Interviewer: What is the target?

Designer: A histidine kinase from Flavobacteriaceae, or possibly one domain of it. All the structures and outcomes we discuss are model predictions, and none has been measured.

Interviewer: Here are the starting sequences.

Target: MEGLDLSNVKILIVEDNKINQMITKKILNKMNLYCDVVDNGEAAVEIVKEVTYDIVLMDIHMPGISGLEATKIIRTFDKELTIFALTAVTLEDKMHEFGDAGFDDIISKPFKQDDFEDKLHAALSGEKIISSFFS

Starting binder: QNNKEFQDRLIEIFEELFDVIDEVEDDDEAIDYLFEFASFYNEKMERLEEIEDEEEEEEFIEEILRELEEFIRKIKKKLKEKKKKKQ

Where does this minibinder sit?

Designer: Its first two helices lie across a helical stretch of the target bearing hydrophobic Ile19, Met22, Ile23, Ile27 and Met31, along with Lys18, Lys26 and Lys30. The site also takes in the target's loop from Lys109 to Lys112 and the helix just beyond, with Gln113, Phe116 and Glu117.

Interviewer: What does Asn42Gln do, in the binder's second helix?

Designer: It is expected to enhance affinity. Asn42 rests against the target's Pro110. Glutamine keeps that contact, adds Lys109, and hydrogen-bonds to Asn20 and the backbone of Phe111. The extra methylene probably brings the amide within reach of those partners. Although binder Phe18 loses touch with target Ile23, this mutant becomes the working design.

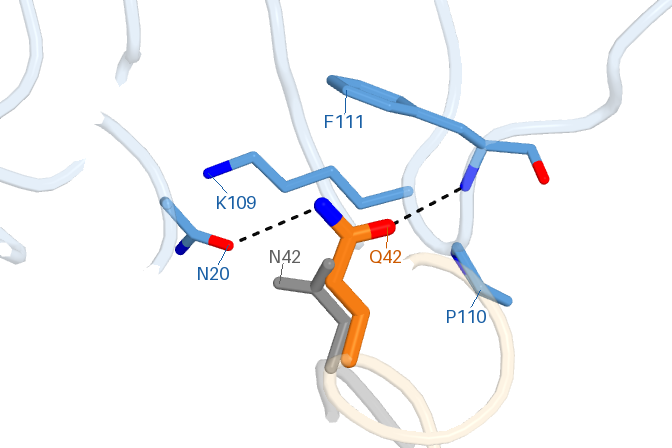
Asn42Gln beside target Asn20, Lys109, Pro110 and Phe111, with the old side chain gray, the new one orange and target residues blue. These views use one predicted model apiece and draw its polar contacts as dashes; a bond that most other predictions lack is treated as absent in the text.

Interviewer: And Phe18Gln, in the first helix?

Designer: A large loss of affinity is expected, so Phe18 stays. Its ring lies against the target's Met22 and Lys26, whereas glutamine keeps only Met22, and the binder adopts a different pose. A polar amide seems a poor substitute for a broad hydrophobic face over methionine and the carbon chain of lysine.

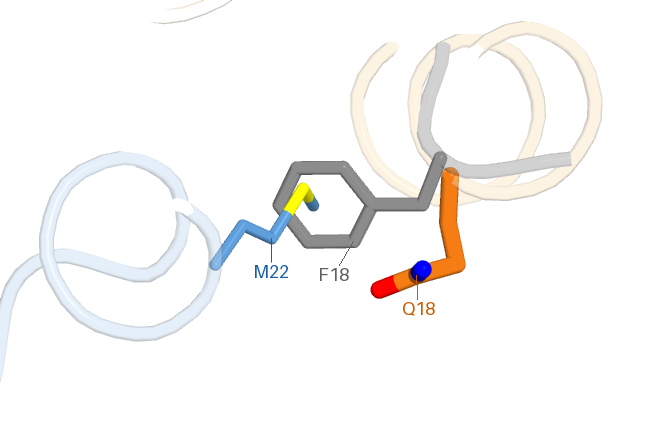
Phe18Gln near target Met22, with the old binder laid onto the new pose.

Interviewer: How does Phe35Leu fare, in the second helix?

Designer: It is expected to reduce affinity sharply, and is set aside. Phe35 bridges the target's Ile27 and Met31 on one side and Phe111, Lys112, Gln113 and Phe116 on the other. Leucine loses Met31, Lys112 and Phe116, and the hydrogen bonds from binder Asp32 and Tyr41 also go. Leucine is hydrophobic too, but apparently too small to fill this space.

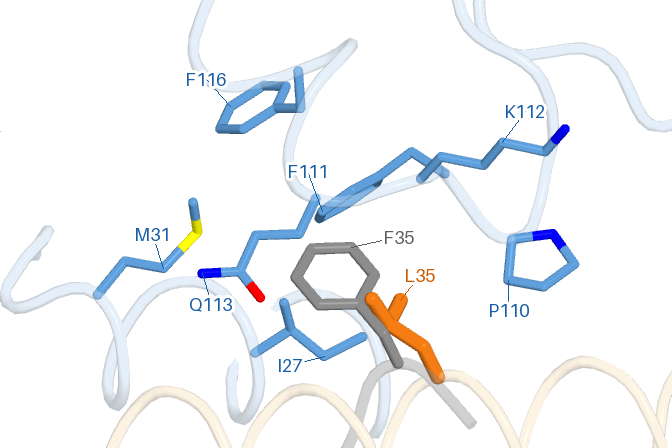
Phe35Leu among target Ile27, Met31, Pro110, Phe111, Lys112, Gln113 and Phe116.

Interviewer: What about Tyr41Leu, further along that helix?

Designer: Affinity is expected to fall, so tyrosine remains. Tyr41 hydrogen-bonds to the target's Asn17 and covers Ile19 and Ile23. Leucine only grazes Ile19, and binder Gln42 loses its bond to Asn20. Tyrosine likely suits this spot because it offers both a ring for the isoleucines and a hydroxyl for the asparagine.

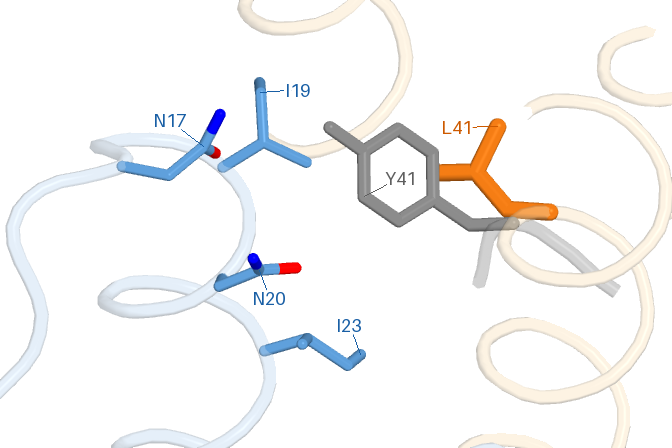
Tyr41Leu with target Asn17, Ile19, Asn20 and Ile23.

Interviewer: What happens with Leu34Met?

Designer: That mutation is expected to reduce affinity greatly, and is not kept. Leu34, in the second helix, nestles against the target's Lys26, Ile27 and Lys30. Methionine gives up Lys30. Elsewhere, binder Phe35 leaves Met31, Tyr41 loses its bond to Asn17, and Gln42 its bond to Asn20. Branched leucine may seat the helix in a way that flexible methionine cannot.

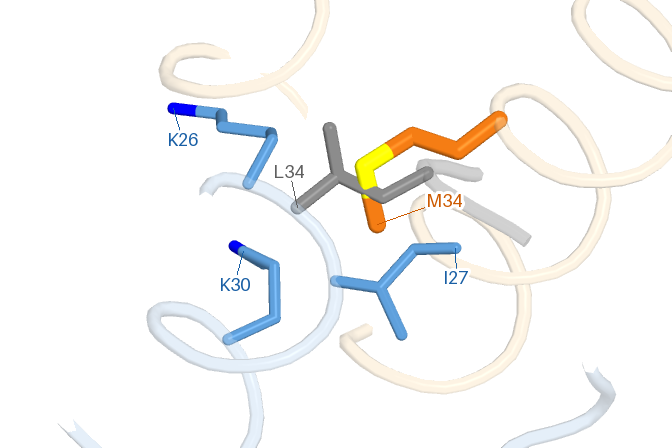
Leu34Met against target Lys26, Ile27 and Lys30.

Interviewer: And Phe35Ile?

Designer: The prediction is reduced affinity, so Phe35 is retained. Isoleucine merely brushes the target's Ile27, Pro110, Phe111 and Gln113, without reaching Met31 or Phe116. Again, an aliphatic side chain appears to underfill the space. The contacts don't explain why the predicted loss is milder than with leucine.

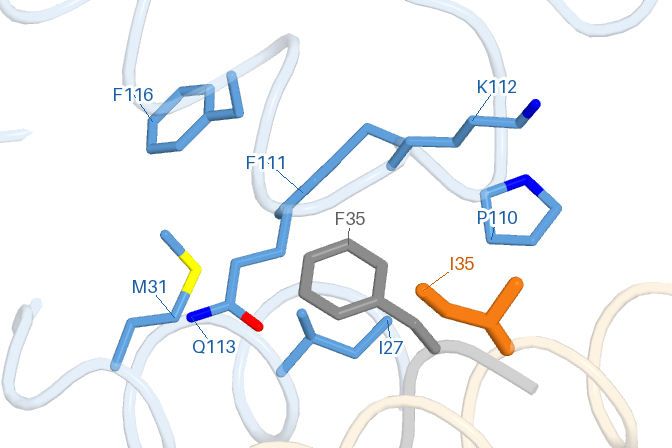
Phe35Ile among target Ile27, Met31, Pro110, Phe111, Lys112, Gln113 and Phe116.

Interviewer: How about Phe35Tyr?

Designer: Tyrosine is also expected to reduce affinity, and the working design stands. It preserves most of the ring's contacts and gains a hydrogen bond to the target's Glu117. However, both it and binder Ile31 lose Met31, and binder Asp32 loses its bond to Gln113. Accommodating the hydroxyl may disturb the hydrophobic fit by more than the new bond repays.

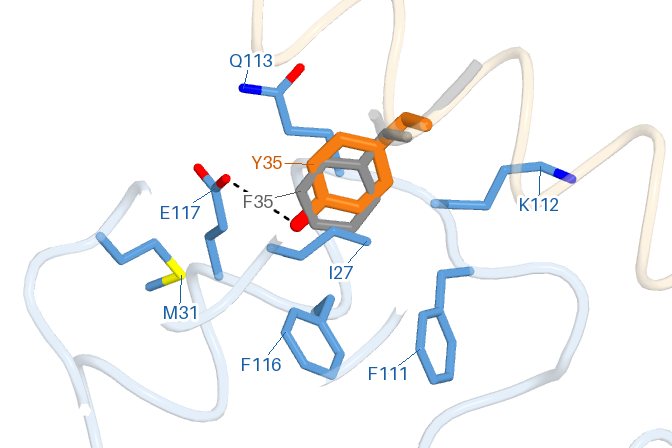
Phe35Tyr among target Ile27, Met31, Phe111, Lys112, Gln113, Phe116 and Glu117.

Interviewer: What does Glu43Val bring?

Designer: Expected affinity is about unchanged, and the mutation isn't adopted. Glu43, in the second helix, only skims the target's Pro110. Valine sits more firmly against it, and binder Asp22 gains a salt bridge to Lys30. Those additions bring no clear benefit, which suggests that position 43 is peripheral.

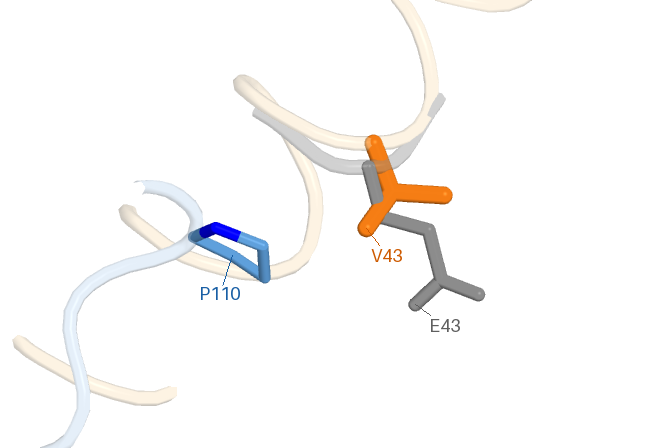
Glu43Val beside target Pro110.

Interviewer: And Leu10Ile, in the first helix?

Designer: It is expected to reduce affinity, so Leu10 stays. Both side chains lie against the target's Ile19, and the contacts don't account for the difference. One possibility is that isoleucine, which branches close to the backbone, fits the helix less comfortably.

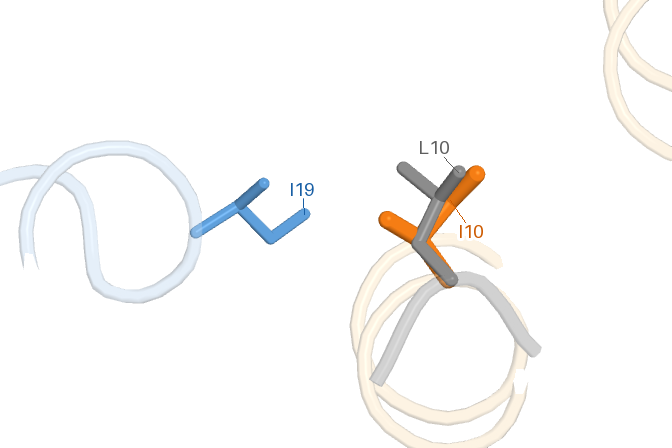
Leu10Ile beside target Ile19.

Interviewer: What comes of Gln42Val?

Designer: Lower affinity is expected, and glutamine keeps its place. Valine cannot make Gln42's side-chain hydrogen bonds to the target's Asn20 and Phe111 backbone, and it has only faint contact with Ala88, Lys109 and Pro110. Binder Phe35 also slips off Ile27. Taken with asparagine, this suggests that the position needs both reach and a polar tip.

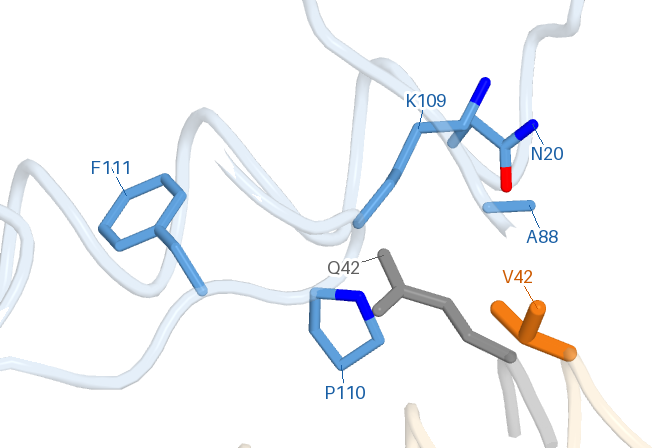
Gln42Val with target Asn20, Ala88, Lys109, Pro110 and Phe111.

Interviewer: What about Ile31Asp, early in the second helix?

Designer: It is expected to leave affinity much as it is, so Ile31 remains. Isoleucine leans on the target's Lys30 and Met31. Aspartate instead forms a salt bridge with Lys112 and a hydrogen bond to the backbone of Gln113. Meanwhile, binder Phe35 loses Ile27, and binder Asp28 comes close to the like-charged Asp114 of the target. The gains and losses plausibly cancel.

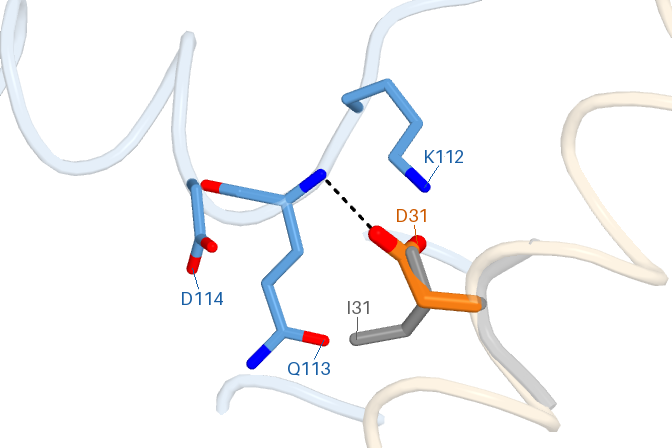
Ile31Asp near target Lys112, Gln113 and Asp114, with the old binder laid onto the new pose.

Interviewer: And Asp32Arg, next door?

Designer: This one is expected to enhance affinity, and it joins Asn42Gln in the working design. Asp32 hydrogen-bonds to the target's Gln113, which arginine only brushes, so the local contacts don't explain the gain. Elsewhere, binder Phe18 regains Ile23 while Tyr41 loses it, and Gln42 settles against Phe111. The benefit may come indirectly, through a small adjustment in how the helices sit.

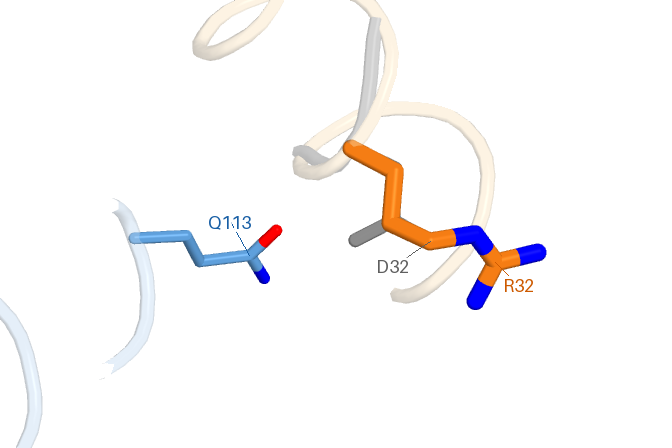
Asp32Arg beside target Gln113.

Interviewer: On that background, what does Phe35Arg do?

Designer: A steep drop in affinity is expected, and it is dropped. Arginine lies along the target's Phe111 and Lys112 and hydrogen-bonds to the Phe111 backbone, but abandons Ile27, Met31, Gln113 and Phe116. Binder Ile31 loses Met31 too. A flexible, charged side chain presumably cannot replace a ring in this largely hydrophobic space.

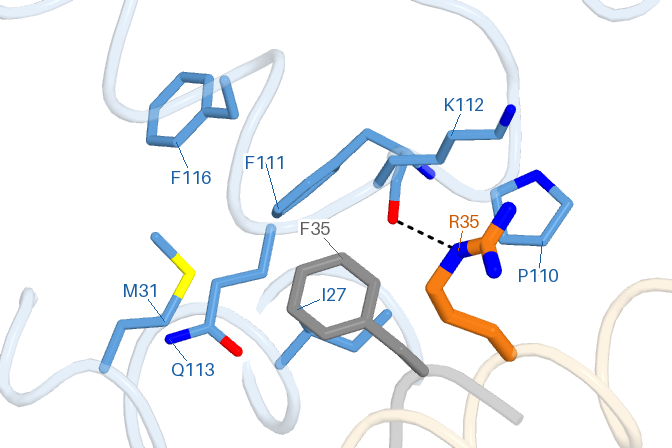
Phe35Arg among target Ile27, Met31, Pro110, Phe111, Lys112, Gln113 and Phe116.

Interviewer: How does Gln7Glu fare, in the first helix?

Designer: Expected affinity hardly moves, so Gln7 stays. Glutamine grazes the target's Ile19, and glutamate grazes Lys18. The charges are opposite, but no salt bridge forms, probably because this position is at the fringe of the interface.

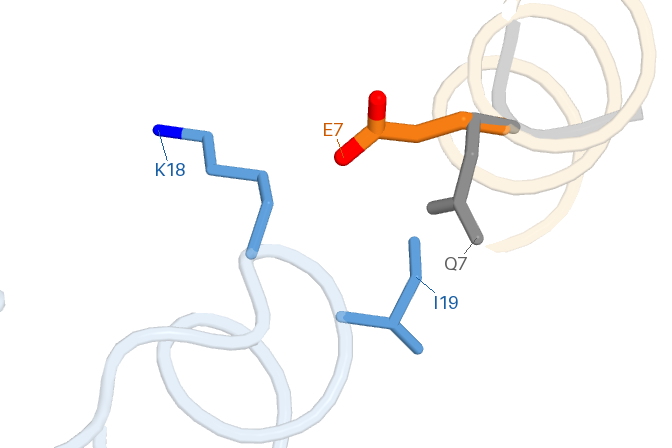
Gln7Glu near target Lys18 and Ile19.

Interviewer: And Ile31Leu?

Designer: No real change in affinity is expected, and it isn't carried forward. Leucine keeps isoleucine's contacts with the target's Lys30 and Met31 and adds Ile27, while binder Phe35 loses Met31. Since aspartate also comes out about level, position 31 appears tolerant of quite different chemistry.

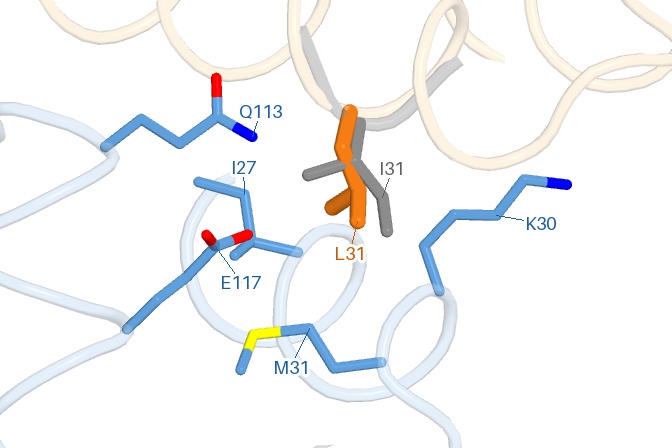
Ile31Leu with target Ile27, Lys30, Met31, Gln113 and Glu117.

Interviewer: What about Phe35Leu, now with Arg32 present?

Designer: Once more it is expected to reduce affinity sharply, so Phe35 remains. Leucine holds the target's Ile27, Phe111 and Gln113 but misses Met31 and Phe116. Binder Leu34 again loses Lys30, and Tyr41 its bond to Asn17. The preference for phenylalanine thus holds with either residue at position 32.

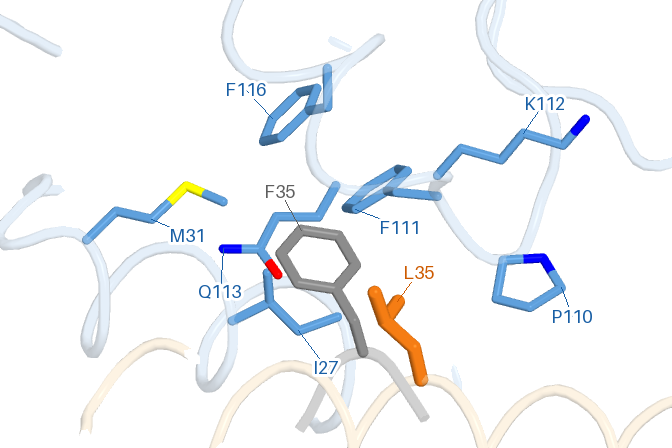
Phe35Leu in the Arg32 background, among target Ile27, Met31, Pro110, Phe111, Lys112, Gln113 and Phe116.

Interviewer: What does Glu29Asp do, near the start of the second helix?

Designer: Affinity is expected to stay about level, and Glu29 is kept. Neither side chain has a lasting contact with the target, so shortening it while preserving the charge likely matters little, despite some shifts in contacts elsewhere.

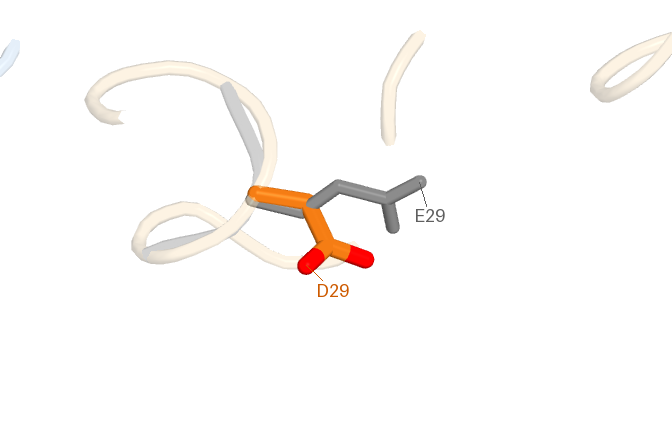
Glu29Asp, with no target residue close enough to be drawn.

Interviewer: And Asp27Gln, in the same region?

Designer: It is expected to be roughly neutral for affinity, and isn't adopted. Asp27 has only glancing contact with the target's Lys30, whereas glutamine hydrogen-bonds to it. That bond may be worth little if water competes for it, and it comes at the cost of a negative charge near the lysine.

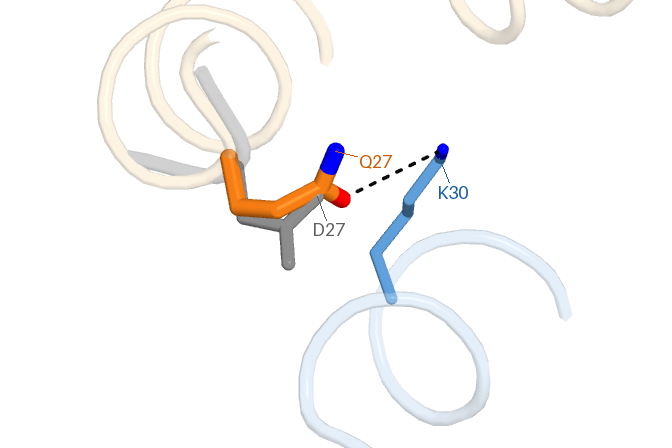
Asp27Gln beside target Lys30.

Interviewer: Which design comes out best overall?

Designer: The one carrying Asn42Gln + Asp32Arg, which is expected to enhance affinity greatly over the start and has a confidently predicted interface.

Final binder: QNNKEFQDRLIEIFEELFDVIDEVEDDDEAIRYLFEFASFYQEKMERLEEIEDEEEEEEFIEEILRELEEFIRKIKKKLKEKKKKKQ

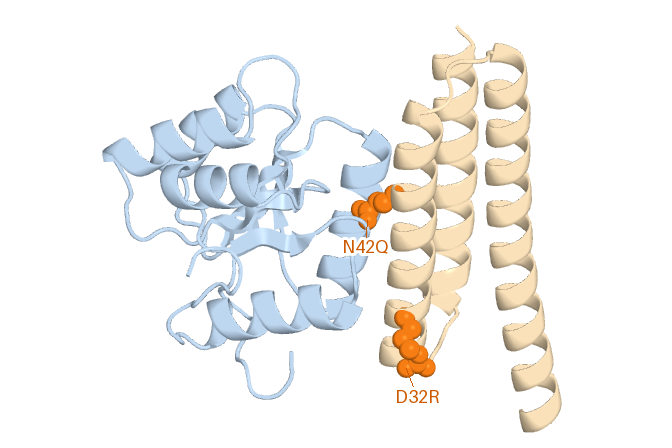
The whole final complex, with the target pale blue, the binder pale orange and the side chains at the Asn42Gln and Asp32Arg mutations as orange spheres.

Interviewer: What does this target want from a binder?

Designer: The predictions favor a closely fitted hydrophobic face. They call for phenylalanine at binder position 35, reaching the target's Ile27, Met31, Phe111 and Phe116, and at 18, over Met22, Ile23 and Lys26. Leucine is preferred at 34, against Lys26, Ile27 and Lys30, and at 10, against Ile19. Binder Ile11, Phe14 and Ala38 extend that face, and Asp22 pairs with target Lys26, though none of these is varied.

Among polar side chains, the predictions favor tyrosine at 41, bonding to target Asn17, and glutamine at 42, reaching the Phe111 backbone. Arginine beats aspartate at 32 for unclear reasons, while positions 7, 27, 29, 31 and 43 tolerate the substitutions tried.

They argue against replacing the central phenylalanines with smaller, polar or charged residues, and against assuming that one hydrophobic side chain can stand in for another. A new hydrogen bond is a poor trade when it costs the packing around the target's Ile27 and Met31.